# Replacements in a nanobody directed against the thioesterase YigI

The target was the bacterial medium/long-chain acyl-CoA thioesterase YigI: MSELFQFGKQVLASQPFSALLGTELEAFEPGKAVLTLAVRDELKQQHGFVHGGVVSYLADNALTYAGGSVLGDSVTSEYKINYLRPALGERLTARATVLSSGQKQAVCQCEVIALNNGEERLVAVAQGTISKVEGKR

The starting nanobody, numbered sequentially along its chain, was: QVQLVESGGGLVQAEGSLRLSCLVSGDNFDSYLLGWYRQAPGKQREFVARIFRNLPPEYADSVRGRFTISKDNSKKTLYLQMGSLQPEDTAVYYCRLISYRAYWGQGTQVTVSS

Modelled complex:
């Protein structure tokens, strides 16, 4: 297990909202991040699908992780998400990659996949700009 | 560049106490995963303790209950309070900083006499 991956897990554990949702880091390396979470009833909307806000959170966090892997400490400046299918299943996975990076910003993309009864389905795609945080407290 | 400067090592009698400090020259001090490692003569470097933000500190089993890791964000300083010291705690103690890059300090000698 790389020290970068170990660090990424600690960062995730330090995020109260991610801890509340049960988000886990599956991969973290330069230019790539994969986040996953198990679906619970508390994460669902009234028809039994995962709430769009949870899908969007997972994409947002994955984009920032991917950008951070090449920029350092960073935040999402903006992103857009397209919901392609209802998020149904037992687990969501967001896979994010860096498309382009400079000294202060990276453009990243993310695919959100739902695992439902052994089948994976693409439920959302996102793209965003990740910005390096200035070094201060 | 990040710099780590350890201090507070020395010679102490068994059952004594010692406090190590590590001054960190980075801008984003609270964002660092900080820890202490040690290396006894003829042995491999081993984990002692680590701390990250609001998470509970982690300790090696051999020091749990005797050592306390802490940090002061305003002073950009990591601490290791060592109590109930025994001769087997004799080692060079290293400050470790892990973020998107990782750094070692130069080490400070702790010697526990019987």
């Amino acid at each position: 297990m790389s020290e970068l991956f170990q660090f990424g897990k600690q960062v995730l554990a330090s995020q109260p909202f991610s801890a509340l949702l049960g988000t886990e880091l599956e991969a973290f390396e330069p230019g790539k991040a994969v986040l996953t979470l198990a679906v619970r009833d508390e994460l669902k909307q009234q028809h039994g699908f995962v709430h769009g806000g949870v899908v969007s959170y997972l994409a947002d966090n994955a984009l920032t992780y991917a950008g951070g892997s090449v920029l350092g400490d960073s935040v999402t400046s903006e992103y857009k998400i397209n919901y392609l299918r209802p998020a149904l299943g037992e687990r969501l996975t967001a896979r994010a990659t860096v498309l382009s990076s400079g000294q202060k910003q990276a453009v990243c993309q993310c695919e959100v996949i739902a695992l439902n009864n052994g089948e994976e389905r693409l439920v959302a795609v996102a793209q965003g700009t990740i910005s390096k945080v200035e070094g201060k407290r | 560049q990040v710099q780590l400067v350890e201090s507070g090592g020395g010679l102490v009698q068994a059952e004594g106490s010692l406090r190590l400090s590590c001054l960190v020259s980075g801008d984003n001090f609270d964002s660092y995963l900080l820890g202490w490692y040690r290396q006894a003569p003829g042995k491999q470097r081993e984990f002692v303790a680590r701390i990250f933000r609001n998470l509970p500190p982690e300790y090696a089993d051999s020091v749990r209950g005797r050592f306390t890791i802490s940090k002061d964000n305003s002073k950009k300083t990591l601490y290791l309070q060592m109590g109930s010291l025994q001769p087997e705690d004799t080692a060079v103690y290293y400050c470790r900083l892990i973020s998107y890059r990782a750094y070692w300090g130069q080490g400070t000698q702790v010697t526990v006499s019987s």

All structures and binding outcomes described here were predicted by computer, and none was measured.

## Y100L

The first variant modelled was Y100L, and it appeared to impair binding severely. The binder's Tyr100, in CDR3, had rested against target Phe7, Phe28, Gly68, Ser69, Gly72 and Asp73. With leucine, no reliable complex emerged, suggesting that the smaller side chain could not stand in for the ring in this sequence context.

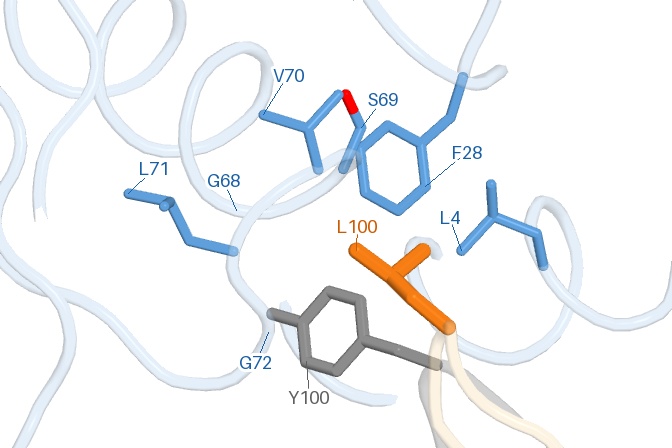
Y100L with target Leu4, Phe28 and Gly68 to Gly72; in the close-ups, old side chains are gray, new ones orange and target residues blue. The close-ups each come from a single predicted structure, whose polar contacts are dashed; the text counts only contacts that most of the models share.

## R96L

With R96L, the complex was predicted to form less readily. The binder's Arg96, in CDR3, had formed a salt bridge with target Glu3. Leucine cannot pair with a carboxylate, which probably explains why the variant could not be placed with confidence.

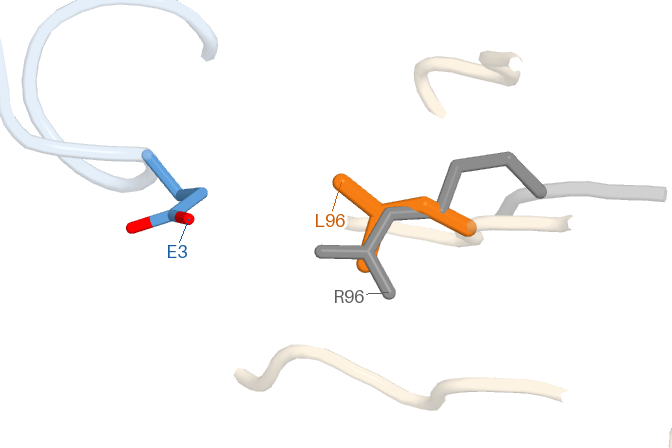
R96L beside target Glu3.

## D30N

The D30N variant performed much like the starting design in the predictions. Neither aspartate nor asparagine at this CDR1 position kept a steady contact with the target, so removing the charge apparently mattered little.

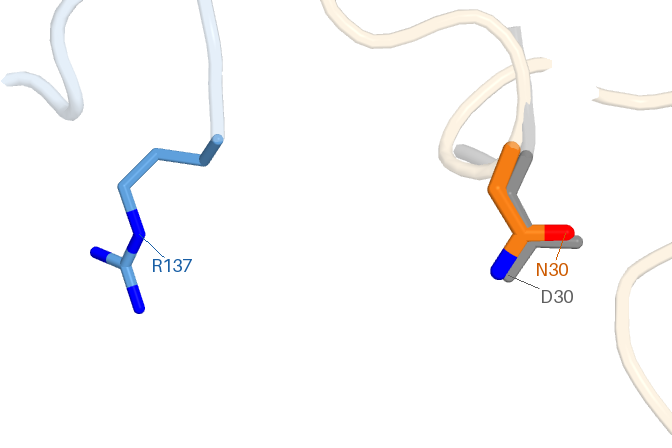
D30N with target Arg137.

## F52L

Introducing F52L was expected to make binding far weaker. The binder's Phe52, in CDR2, had lain against Phe7, Gln10, Val11 and Ser14 on a target helix. Leucine kept the hydrophobic character but gave no dependable binding mode, implying that this patch needed the broad, flat ring.

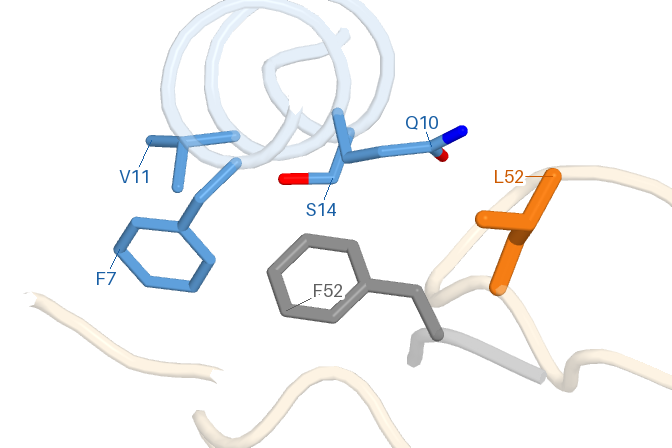
F52L, laid onto the earlier design's pose, with target Phe7, Gln10, Val11 and Ser14.

## N54Q/S99G/Y100L

The computed reading of N54Q/S99G/Y100L was a probable gain in affinity, and it became the best design so far. In CDR2, Asn54 had only grazed target Ser14, whereas the longer Gln54 hydrogen-bonded to its backbone. In CDR3, Ser99 had leaned on target Phe7, while Gly99 just brushed Leu4 and Phe7. Leu100 settled against target Ser69, Val70, Leu71 and Gly72, and the binder's Arg53 gained a salt bridge with target Asp73.

Since Y100L alone had fared badly, its effect evidently depended on the accompanying replacements. Glycine may have let the loop reposition the leucine, but this variant could not apportion the credit.

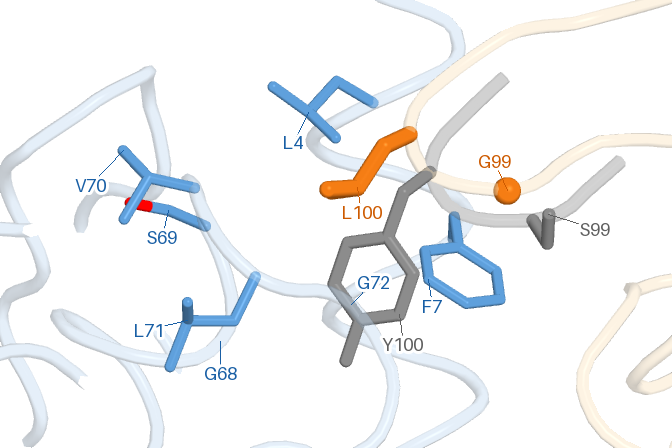
Y100L and S99G with target Leu4, Phe7 and Gly68 to Gly72.

## F52N

When F52N was modelled on this new background, it appeared to damage binding greatly. Phe52's contacts with target Phe7, Gln10, Val11 and Ser14 gave way to an uncertain complex. Small, polar asparagine, like leucine before it, presumably could not cover that surface.

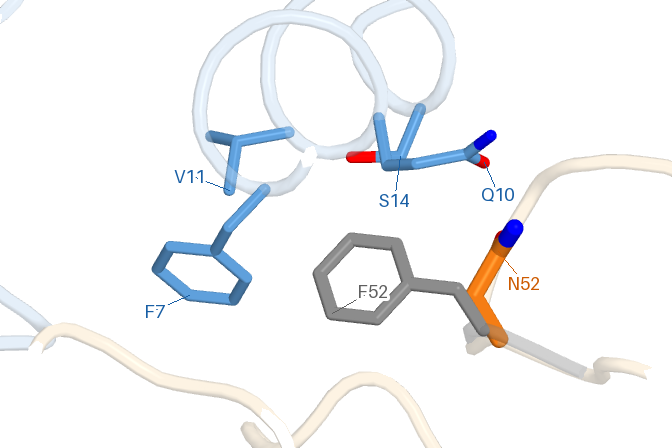
F52N, superimposed on the earlier design's pose, with target Phe7, Gln10, Val11 and Ser14.

## F52Y/G99A/L100I

After F52Y/G99A/L100I, the complex was predicted to form much less readily. These conservative replacements added a hydroxyl to the ring facing the target helix, a methyl group near target Leu4 and Phe7, and a β-branch beside target Ser69 to Gly72. No convincing arrangement remained, and the loss could not be assigned to any one of them.

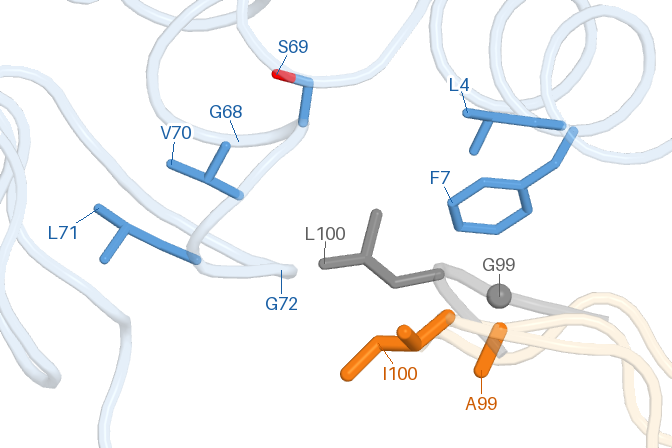
L100I and G99A, laid onto the earlier design's pose, with target Leu4, Phe7 and Gly68 to Gly72.

## R50T/L55N/G99L

In the calculations, R50T/L55N/G99L fell far short of the best design so far. Thr50 lost Arg50's faint contacts with target Gln6 and Gln10. Asn55 kept Leu55's contacts with target Ala13 and Ser14, and hydrogen-bonded to Gln10 and to the backbones of Gln10 and Ser14. Leu99 pressed against target Phe7, which glycine had only skimmed.

Elsewhere, the binder's Gln54 lost its bond to target Ser14, and Leu100 left target Ser69. The new contacts apparently did not compensate, although no single replacement could be blamed.

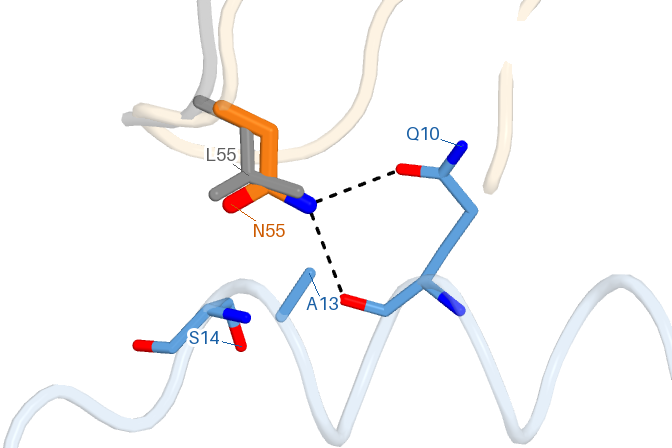
L55N with target Gln10, Ala13 and Ser14.

## N28G/S31V/E58D

Adding N28G/S31V/E58D was expected to weaken binding sharply, and the resulting model was unreliable. In CDR1, Asn28 had lightly touched target Val133 to Gly135, and Ser31 had hydrogen-bonded to target Asp73. In CDR2, Glu58 had bonded to target Gln10. Valine lacks a hydroxyl and aspartate has a shorter reach, so both bonds may have been forfeited, but their effects were not separated.

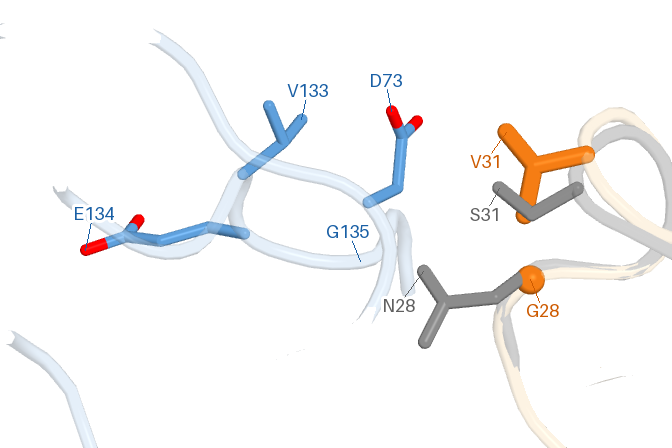
S31V and N28G, superimposed on the earlier design's pose, with target Asp73 and Val133 to Gly135.

## L55K

For L55K, the prediction pointed to a large loss in affinity. The binder's Leu55 had covered target Gln10, Ala13 and Ser14, whereas the lysine variant found no well-defined position. A flexible, charged side chain was probably a poor match for this small, uncharged patch.

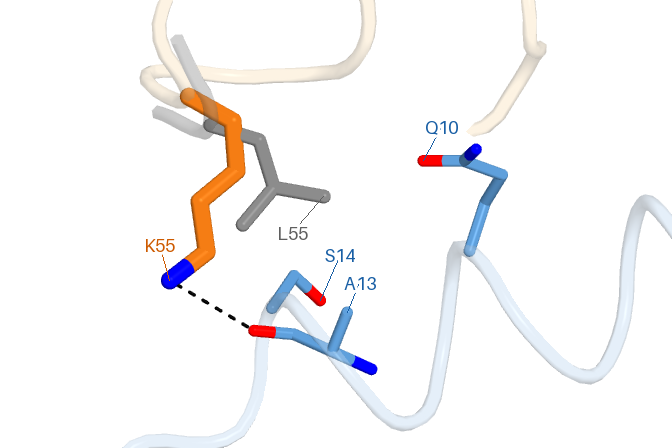
L55K with target Gln10, Ala13 and Ser14.

## G99D

As modelled, G99D seemed to impair binding heavily. The binder's Gly99 had sat just within reach of target Leu4 and Phe7, and aspartate left the complex unresolved. It may have restricted the loop while also bringing a charge near hydrophobic residues.

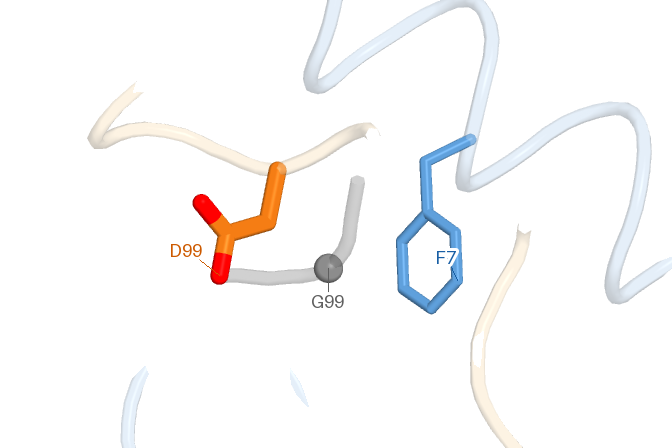
G99D, laid onto the earlier design's pose, with target Phe7.

## N28D

With N28D, association was predicted to be less favorable. The binder's Asn28 had grazed target Val133, Glu134 and Gly135, and aspartate retained only the contacts with Val133 and Gly135. Repulsion from Glu134 was plausible, though such light contacts offered limited evidence.

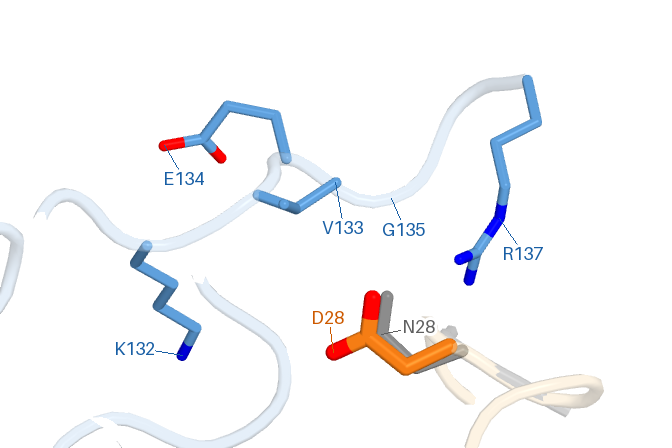
N28D with target Lys132 to Gly135 and Arg137.

## Q54N

The reversion Q54N underperformed the best design so far in the predictions. The binder's Gln54 had bonded to the backbone of target Ser14, while asparagine made no lasting contact. This isolated a contribution from glutamine, most likely the reach of its extra methylene group.

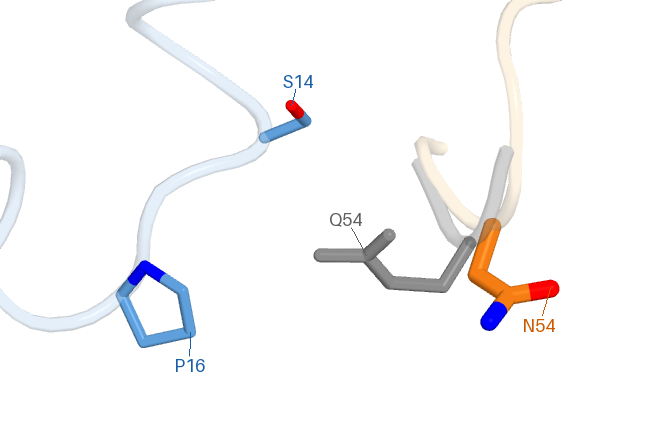
Q54N with target Ser14 and Pro16.

## D30W

Introducing D30W was expected to tighten binding, and this variant became the best design so far. Where Asp30 had made no steady contact, Trp30 lay against Arg137, the last residue of the target sequence. The backbones of both Trp30 and the binder's Phe29 hydrogen-bonded to that of Arg137, although Leu55 lost contact with target Gln10.

An indole ring is well suited to lying along arginine and may have helped align the backbones. The earlier neutral result for D30N suggested that losing the charge was not enough.

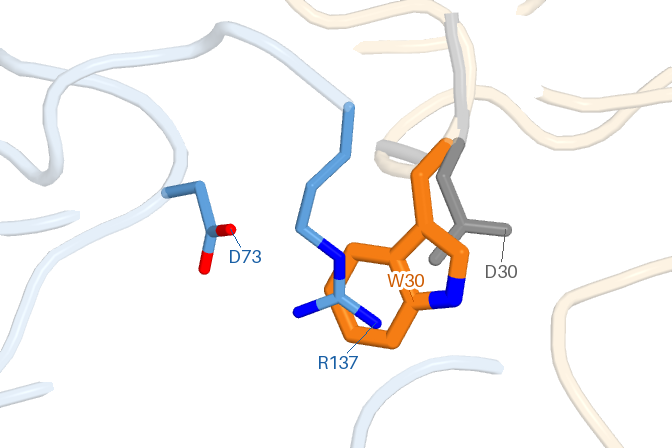
D30W with target Asp73 and Arg137.

## S31K

The computed verdict on S31K was a probable steep drop in affinity. The binder's Ser31 had hydrogen-bonded to target Asp73. Lysine, despite its complementary charge, formed no salt bridge and only brushed target Phe7. Both backbone bonds to target Arg137 disappeared, as did Gln54's packing against target Ser14, suggesting that the long side chain displaced CDR1.

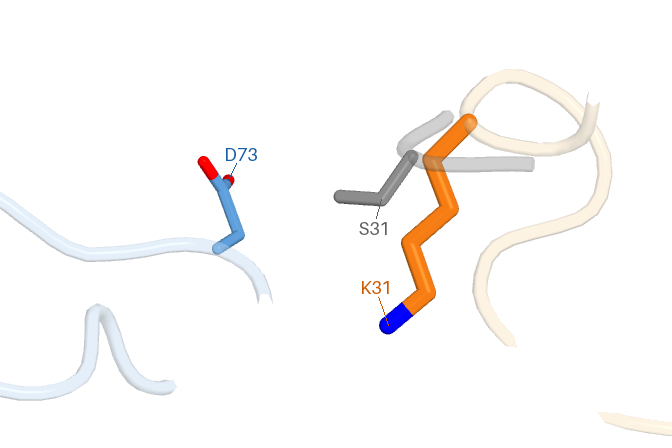
S31K with target Asp73.

## W30G/Q54G/G99N

In the model, W30G/Q54G/G99N appeared to weaken binding drastically, leaving no trustworthy complex. It removed the ring lying against target Arg137 and the amide bonded to target Ser14, and added a side chain near target Leu4 and Phe7. Any of these could have contributed.

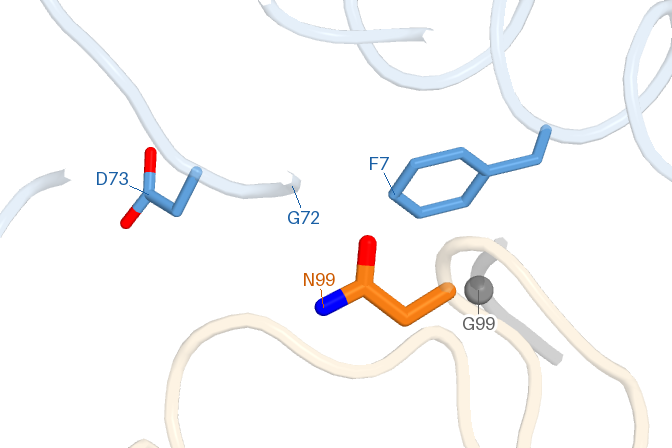
G99N with target Phe7, Gly72 and Asp73.

## G99S

On reverting to serine with G99S, the complex was predicted to form far less readily, and its geometry became uncertain. Glycine's slight contacts with target Leu4 and Phe7 hardly explained so large an effect. Serine had been tolerated beside Tyr100, but every variant pairing Leu100 with a side chain at binder position 99 fared poorly. The leucine therefore probably relied on a loop conformation that glycine allowed.

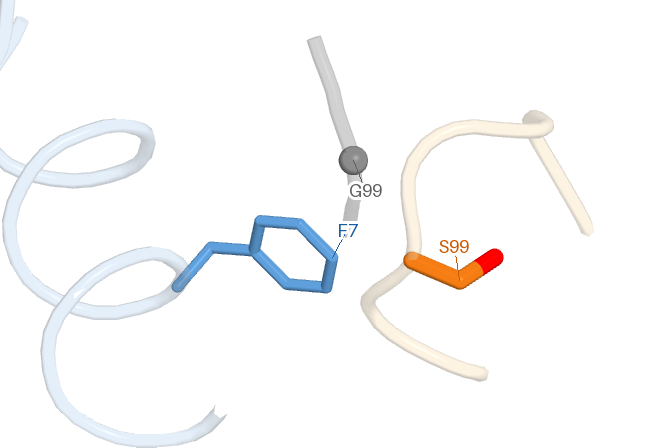
G99S with target Phe7.

## L55W

The L55W variant was computed to perform far below the best design so far. The binder's Leu55 had fitted against target Ala13 and Ser14, but tryptophan yielded no credible placement. Together with the lysine result, this suggested that the site preferred a compact nonpolar side chain.

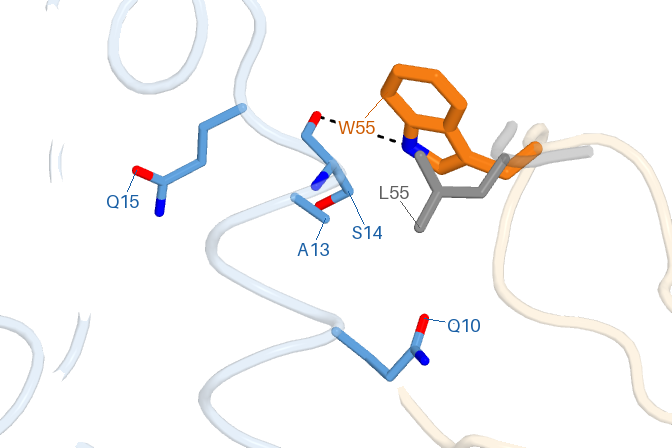
L55W with target Gln10 and Ala13 to Gln15.

## The final design and the target's preferences

The best design overall carried D30W/N54Q/S99G/Y100L: QVQLVESGGGLVQAEGSLRLSCLVSGDNFWSYLLGWYRQAPGKQREFVARIFRQLPPEYADSVRGRFTISKDNSKKTLYLQMGSLQPEDTAVYYCRLIGLRAYWGQGTQVTVSS

It was predicted to bind far better than the starting nanobody, with moderate confidence in the modelled interface.

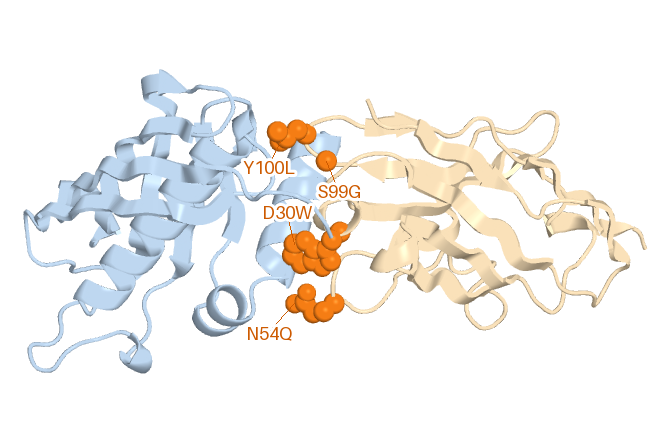
The final complex, with the target in pale blue, the binder in pale orange and side chains that differ from the start as orange spheres.

Along the target helix from Phe7 to Ser14, the predictions favored phenylalanine at binder position 52, a compact hydrophobic leucine at 55 and a glutamine at 54 long enough to reach the Ser14 backbone. The binder's Leu33 and Glu58 also met target Gln10, though neither was tested alone. In CDR3, they favored a positive charge at 96 opposite target Glu3, and Gly99 paired with Leu100 against target Ser69, Val70 and Gly72. Target Asp73 was met by the binder's small, polar Ser31 and by Arg53, while the target's tail suited a neutral Asn28 near Gly135 and an aromatic Trp30 against Arg137.

The predictions disfavored smaller, nonaromatic residues at binder position 52, charge or extra bulk at 55, a shorter amide at 54, an acid at 28, lysine at 31 and loss of the charge at 96. With leucine at position 100, they consistently disfavored every side chain tried at 99.